The target is a Lon N-terminal domain-containing protein from Chloroflexota.

Target sequence: MVKIGEVIQSSSMDFVSEGYDLKKPPAIGSFVSAGQNEPYIIGIVQNVRVEPFDVTRPVLARGQDMANESDVFNQNPQLMDLLTVRFDCITVGTKLSTHIFEGYSTLPPMIHSFVYPTKLDILLEFVRSLNFIKTVLNTRTSDPDLLLIACVREIYSVLEGEEGQILAQSLKQKLVSELARDSSRLIKILQYLGD

Starting binder sequence: GSFSRFFDSDDPLRKLRNLFKDLALLIIEDSDNLDENYELFKDLKDHAEKELENSDGDDPDEKKLLEVLIEMAEEAMEELEEKRKQ

Predicted starting complex, target first:
Amino acid sequence: MVKIGEVIQSSSMDFVSEGYDLKKPPAIGSFVSAGQNEPYIIGIVQNVRVEPFDVTRPVLARGQDMANESDVFNQNPQLMDLLTVRFDCITVGTKLSTHIFEGYSTLPPMIHSFVYPTKLDILLEFVRSLNFIKTVLNTRTSDPDLLLIACVREIYSVLEGEEGQILAQSLKQKLVSELARDSSRLIKILQYLGD
Amino acid sequence: GSFSRFFDSDDPLRKLRNLFKDLALLIIEDSDNLDENYELFKDLKDHAEKELENSDGDDPDEKKLLEVLIEMAEEAMEELEEKRKQ
């Protein structure tokens, strides 16, 4: 696995990673893991921001007199070096030894811990319980339903074979179970997933 | 408008009806949880009826989607009752 960033802010409930590749941040709904070694803190990317490294040096518009966007960077090649990408992650679990623990971590990931895409075997082990669905739906983010839809789509993108189809069916069944008492929310989520 | 219709050729009501049918069929075939699944569809029906009753009527598409959910939940409950008797 190739590291995609490192932790720059940390708590038991969430962490912020600075990304290493400005052009390739993880998608919203992606599962990521903090830590080169166990315990791995499992997070879900809830937001991605492109911003200056130094918050005291705001980005200024430079292209009013330029016909092409490429000219802004061609005439000021150093500008991309002043920007970074940061992604906000909610903590949803911990992988330690043969176990996955769900929920907030007792020890937040250390500042400067490397962040990786969650390994496929760990991801599938974590999502098999389907408990992340309730966790995401109850998250205090601006739009937990869209975050859940993004998570489910990321999981669907890695599912293969008959076992993958069984998990995909179980995900939809769990959605119905969790939202049986909120018909409007259920309808909206299923519409987005039904494409 | 008409521009968005050019890119969204499928009827959202038909798509959701098909999805509900697929999900209901999957849940009905889970014979290990007949009673639990019956209560699930009863909850779906009861809450969709509450939403429909409380609707102000300004969103006819939402009303149709709620009615489809109620219909599918009722059909699923009937199928589960039939499976119990087997």
């Amino acid at each position: 696995m190739v590291k995609i960033g490192e932790v720059i802010q940390s708590s038991s409930m969430d962490f912020v990673s600075e990304g290493y590749d400005l052009k390739k941040p993880p998608a919203i709904g992606s599962f990521v893991s903090a830590g080169q070694n166990e315990p791995y803190i499992i997070g879900i990317v809830q937001n991605v921001r492109v911003e200056p490294f130094d918050v005291t040096r705001p980005v200024l518009a430079r292209g009013q007199d330029m016909a092409n966007e490429s000219d802004v960077f061609n005439q000021n090649p150093q500008l991309m070096d002043l920007l970074t990408v940061r992604f906000d992650c909610i903590t949803v679990g911990t992988k330690l030894s043969t176990h996955i623990f769900e929920g907030y971590s007792t020890l937040p990931p250390m500042i400067h811990s490397f962040v990786y895409p969650t390994k496929l075997d760990i991801l599938l082990e974590f999502v098999r319980s389907l408990n992340f669905i309730k966790t995401v739906l109850n998250t205090r983010t601006s739009d937990p339903d869209l975050l859940l839809i993004a998570c489910v789509r990321e999981i669907y993108s890695v599912l293969e074979g008959e076992e993958g189809q069984i998990l995909a069916q179980s995900l939809k069944q769990k959605l119905v179970s969790e939202l049986a008492r909120d018909s409007s929310r259920l309808i909206k989520i299923l519409q987005y997933l039904g494409d | 408008g008409s521009f968005s219709r050019f890119f969204d050729s499928d009827d959202p009501l038909r798509k959701l009806r098909n999805l509900f049918k697929d999900l209901a069929l999957l849940i009905i075939e889970d014979s290990d949880n007949l009673d639990e699944n019956y209560e699930l569809f009863k909850d779906l029906k009861d809450h969709a009826e509450k939403e429909l009753e409380n609707s102000d009527g300004d969103d006819p598409d939402e009303k149709k989607l709620l009615e489809v959910l109620i219909e599918m939940a009722e059909e699923a409950m009937e199928e589960l009752e039939e499976k119990r008797k087997q």

All structures and binding outcomes described here are computed rather than measured.

## Design 1: L44Q, E51G

Together, L44Q and E51G in binder helix 3 are predicted to weaken binding greatly, and the starting design remains the current lead. L44 originally rests against target V176 and A180, while E51 touches target S183 near the like-charged D182. The variant has no reliable bound model. A polar amide may suit the nonpolar patch poorly, and glycine may loosen the helix, but their effects cannot be separated.

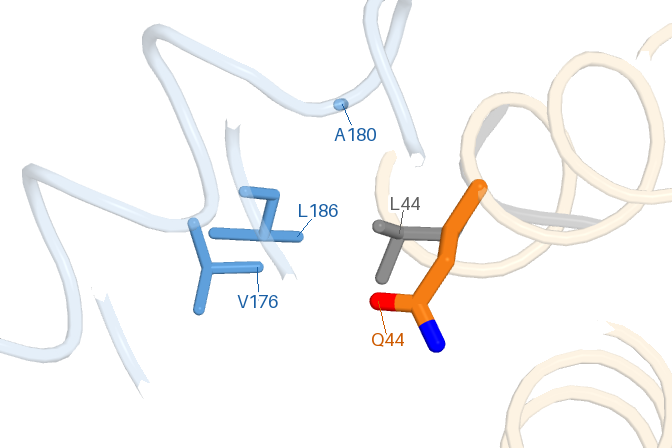
L44Q is overlaid on the earlier pose, with the old side chain gray, the new one orange, and target V176, A180 and L186 blue. Each close-up shows one of several predicted models, with close polar atoms joined by dashes; the text goes by what most predictions agree on, which may be fewer bonds.

## Design 2: L44F, A48H

Combining L44F and A48H in helix 3 is predicted to destabilize the complex severely, so neither is kept. In the current lead, the A48 backbone hydrogen-bonds to target S183. The variant cannot be placed with confidence, perhaps because two rings crowd a closely fitting helix face.

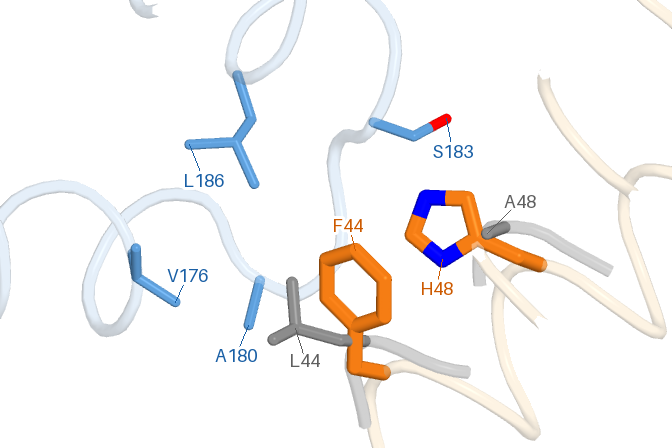
L44F and A48H are shown with target V176, A180, S183 and L186.

## Design 3: H47S

H47S, in helix 3, is predicted to strengthen binding and gives a new lead. Histidine lies against target R181. Serine keeps that contact and adds hydrogen bonds to the target backbone at R181, D182 and S183, and to the S183 side chain. Its small hydroxyl group probably fits this target loop well enough to outweigh contacts lost by binder L16, L23 and I27.

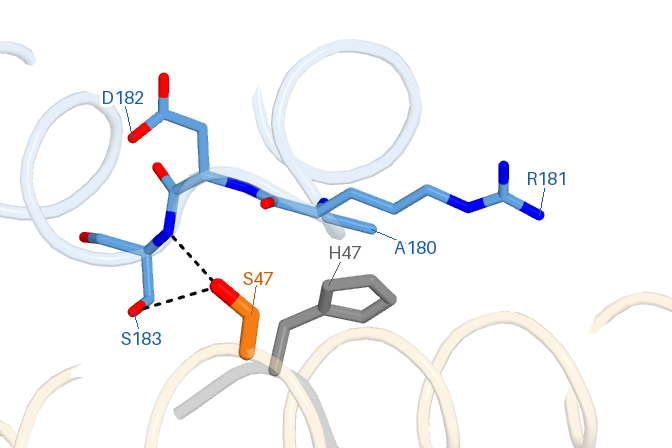
H47S is shown with target A180, R181, D182 and S183.

## Design 4: F20V, I27V

The helix 2 edits F20V and I27V are predicted to weaken binding sharply and are dropped. Position 20 loses its contact with target L190, although V27 meets target Q173 more fully and binder L23 gains target V176. Valine may be too short to replace the ring, though neither edit is tested alone.

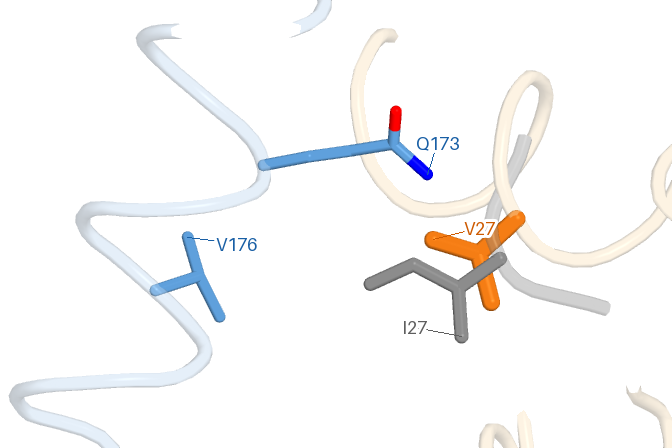
I27V is shown beside target Q173 and V176.

## Design 5: F20Y, L66V

With F20Y in helix 2 and L66V in helix 4, the complex is predicted to be much less stable, and the current lead stands. Position 20 still touches target L190 and position 66 still touches target I187, but binder L16 loses its contact with I187. These modest changes do not readily explain so large a decline.

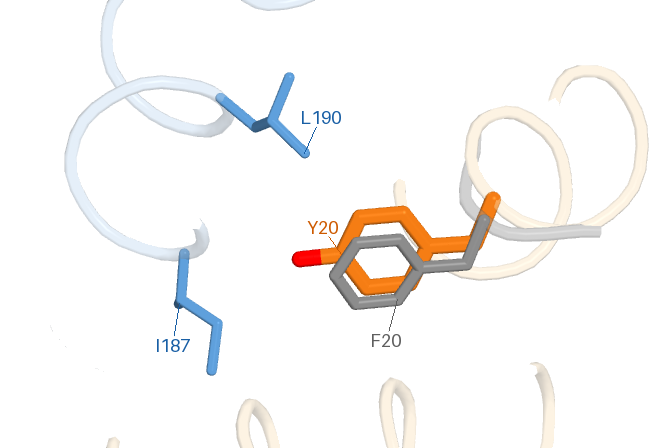
F20Y is shown with target I187 and L190.

## Design 6: L16E, L19F, L44D

L16E and L19F in helix 2, with L44D in helix 3, are predicted to weaken binding greatly and are discarded. In the current lead, L16 contacts target I187 and L190, L19 contacts target K172 and L190, and L44 contacts target A180. No dependable pose emerges for the variant, plausibly because burying carboxylates against nonpolar surfaces is costly.

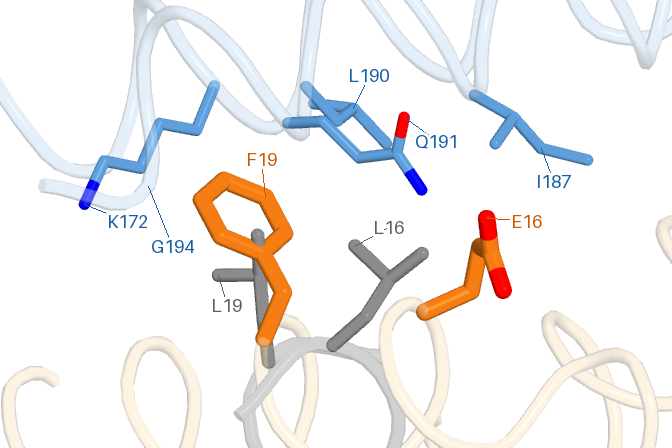
L19F and L16E appear with target K172, I187, L190 and Q191.

## Design 7: D11E, L40T, P60K

Predicted binding is essentially unchanged by D11E in a loop, L40T in helix 3 and P60K in helix 4, so the current lead stays. Positions 11 and 60 make no lasting target contact before or after. T40 keeps leucine's contact with target S177 but loses V176, suggesting that this position tolerates a smaller, more polar residue.

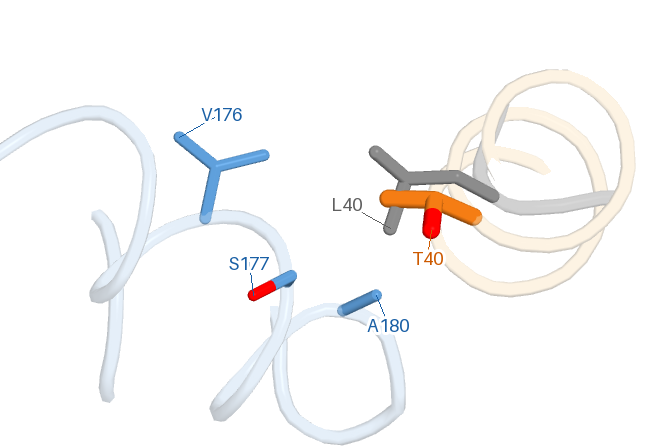
L40T is shown with target V176, S177 and A180.

## Design 8: L23I, L40T, L66F

L23I, L40T and L66F, in helices 2, 3 and 4 respectively, are predicted to stabilize the complex, and all enter the current lead. Position 23 keeps target K172 and exchanges Q173 for the nonpolar V176 and L190. T40 retains target V176 and S177, while F66 adds target S183 and S184 to the existing I187 contact. Binder L26 and I27 also gain contacts, although S47 loses its bond to target D182. Fuller packing probably helps, but no single edit can be credited.

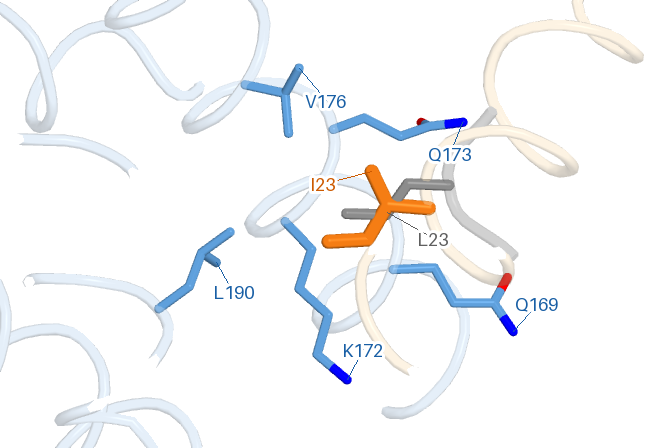
L23I is shown among target K172, Q173, V176 and L190.

## Design 9: R5D, P12S, E51D

R5D, P12S and E51D, in helices 1, 2 and 3, leave predicted stability about the same and are not adopted. Positions 5 and 12 remain without steady target contacts. D51 hydrogen-bonds to target S183 and the S184 backbone but is still near the like-charged D182. Meanwhile, binder S47 trades its bonds to target R181 and S183 for one to A180, which may offset any gain.

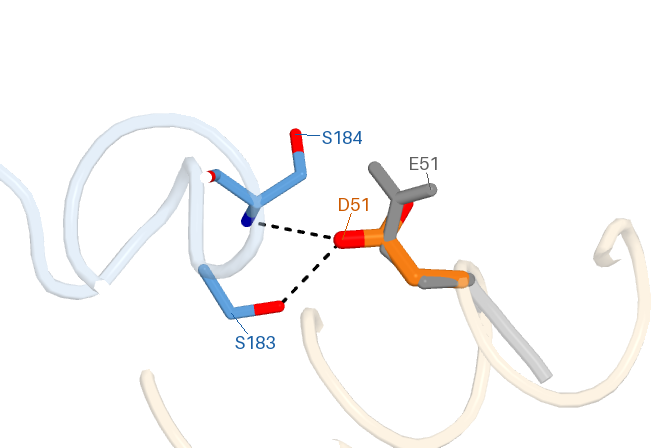
E51D is shown with target S183 and S184.

## Design 10: L44F, A48H, L69M

L44F and A48H in helix 3, joined by L69M in helix 4, are predicted to destabilize the complex greatly and are rejected. In the current lead, L44 forms a backbone-to-backbone hydrogen bond with target A180, the A48 backbone bonds to target S183, and L69 touches target I187. The variant's placement is uncertain, as in design 2, again suggesting too little room for the paired rings.

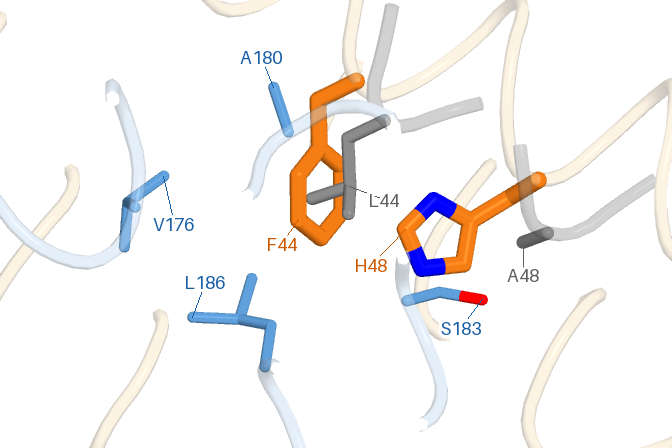
L44F and A48H appear beside target V176, A180, S183 and L186.

## Design 11: F20Y

On its own, F20Y in helix 2 is predicted to weaken binding and is not kept. Phenylalanine only grazes target L186 here, whereas tyrosine lies against target L190, so lost contact is not an evident cause. The added hydroxyl may be unfavorable in these nonpolar surroundings, which would also fit design 5.

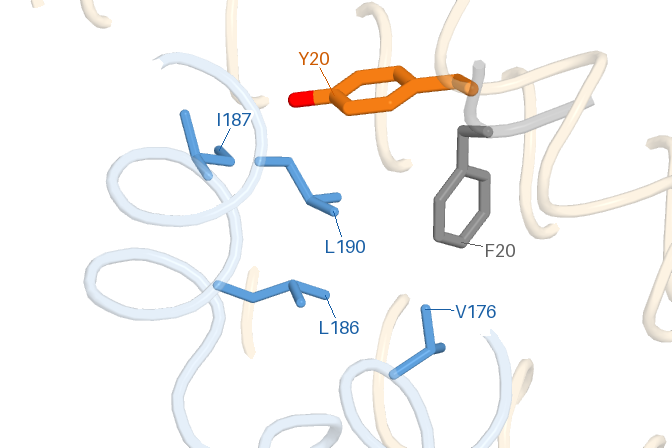
F20Y is shown with target V176, L186, I187 and L190.

## Design 12: K50R

K50R in helix 3 has little predicted effect on binding, leaving the current lead in place. Lysine has no persistent target partner, while arginine hydrogen-bonds to the backbone of target R181. The cost of ordering and desolvating a long side chain may cancel that benefit.

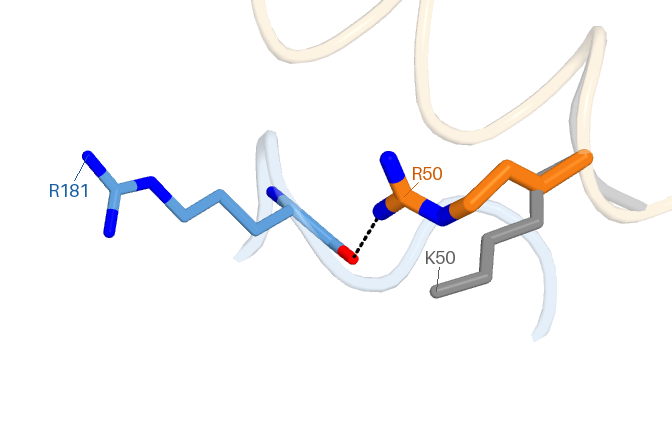
K50R is shown beside target R181.

## Design 13: T40E, D43W

A large loss of stability is predicted for T40E with D43W in helix 3, and both are set aside. In the current lead, T40 contacts target V176 and S177, while D43 rests on target A180 and R181 and forms a salt bridge with the latter. The variant yields no trustworthy pose. Tryptophan cannot form that bridge, and its bulk or the new charge at position 40 may also contribute.

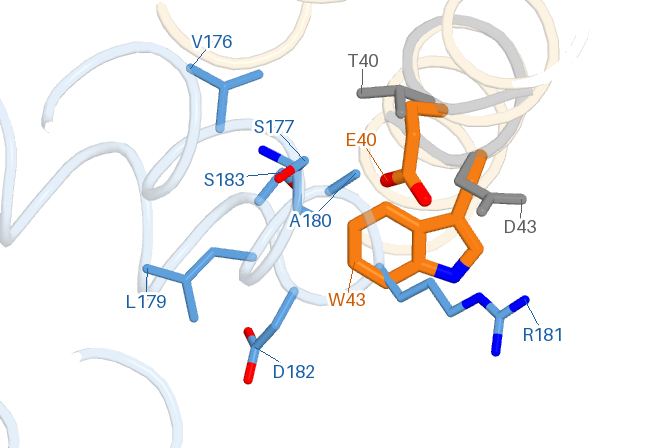
T40E and D43W are overlaid on the earlier pose near target V176, S177, A180 and R181.

## Design 14: D22E, E62L

D22E in helix 2 and E62L in helix 4 are predicted to leave binding much as it is, and neither is retained. The longer E22 reaches target K172 to form a new salt bridge, while position 62 has no steady contact in either form. Competition from water may limit the bridge's value.

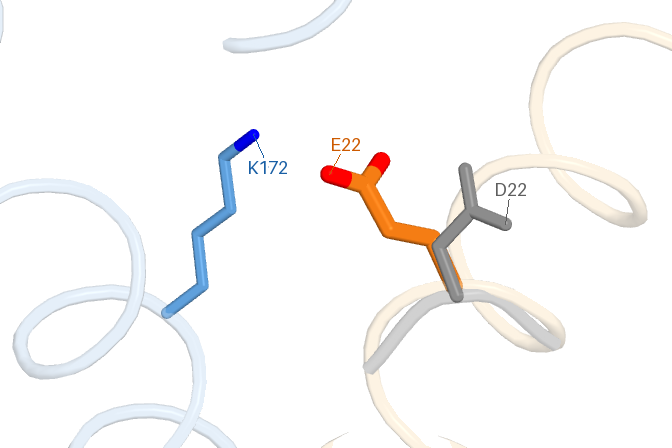
D22E is shown with target K172.

## Design 15: L16F, A48S

L16F in helix 2 and A48S in helix 3 are predicted to strengthen binding, and both join the current lead. Where leucine only brushes target I187 and L190, phenylalanine settles against both. S48 hydrogen-bonds to target S183, which alanine engaged through its backbone, and binder S47 shifts a bond from the backbone of target R181 to that of A180. Either edit, or both, could supply the gain.

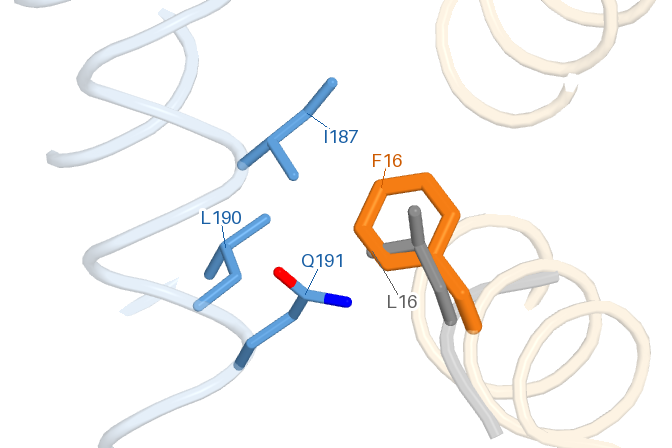
L16F is shown with target I187, L190 and Q191.

## Design 16: F16A, L19V, L65I

F16A and L19V in helix 2, with L65I in helix 4, are predicted to destabilize the complex and are not carried forward. A16 no longer reaches target I187 and L190, and V19 loses target L190 and D195. I65 preserves the contact with target I187. Binder F20 picks up target L190, apparently too little to compensate for the shortened side chains.

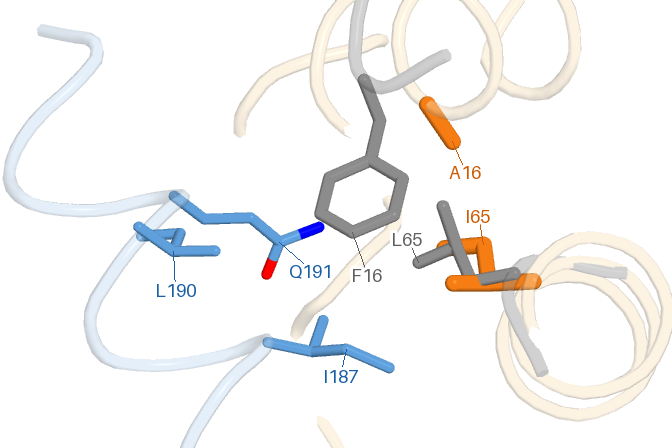
L65I and F16A appear with target I187, L190 and Q191.

## Design 17: G1S, D22E, E51D

Predicted binding holds steady with G1S at the N terminus, D22E in helix 2 and E51D in helix 3, so the current lead is unchanged. Positions 1 and 22 lack lasting target contacts, and the salt bridge of design 14 does not recur. D51 again bonds to target S183 and the S184 backbone while remaining close to the negative D182.

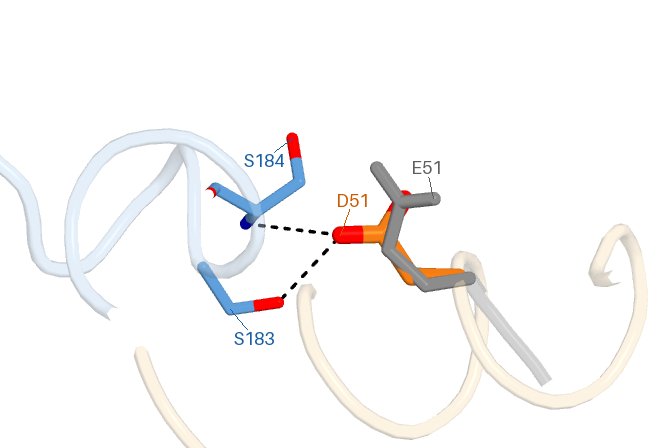
E51D appears beside target S183 and S184.

## Final design

Design 15 is the best overall. It carries L16F, L23I, L40T, H47S, A48S and L66F, and is predicted to bind far more strongly than the starting design.

Final binder sequence: GSFSRFFDSDDPLRKFRNLFKDIALLIIEDSDNLDENYETFKDLKDSSEKELENSDGDDPDEKKLFEVLIEMAEEAMEELEEKRKQ

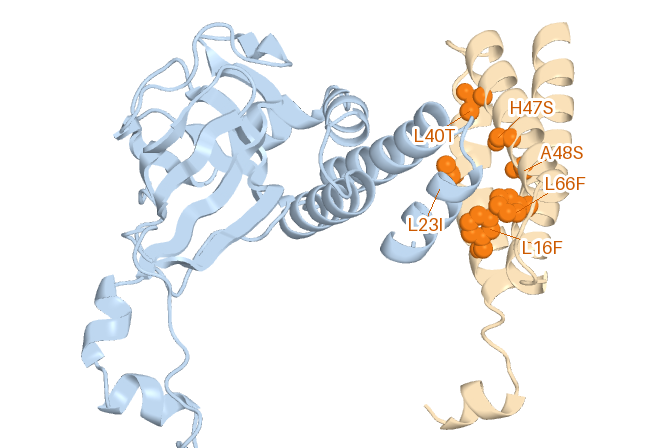
The final complex is shown with the target pale blue, the binder pale orange, and side chains that differ from the start as orange spheres.

## What the predictions favor

The predictions favor broad nonpolar coverage of target V176, I187 and L190. Binder helix 2 supplies F16, L19, F20, I23 and I27, with L26 reaching target Q169 and Q173, while helix 4 gathers L65, F66 and L69 around target I187. At position 20, phenylalanine is preferred to tyrosine.

Binder helix 3 lies close to target residues A180 to S183. Here the favored pattern is D43 paired with target R181, leucine at 44, and small hydrogen-bonding residues at 47 and 48, with leucine or threonine tolerated at 40. Of the retained edits, only H47S shows its predicted benefit in isolation.

Changes to avoid, inferred from combined edits, include shrinking binder positions 16, 19 and 20, placing acids at 16 or 40, making 44 polar or charged, and adding large rings at 43, 44 and 48. Extra polar contacts from positions 22, 50 and 51 bring no clear predicted gain.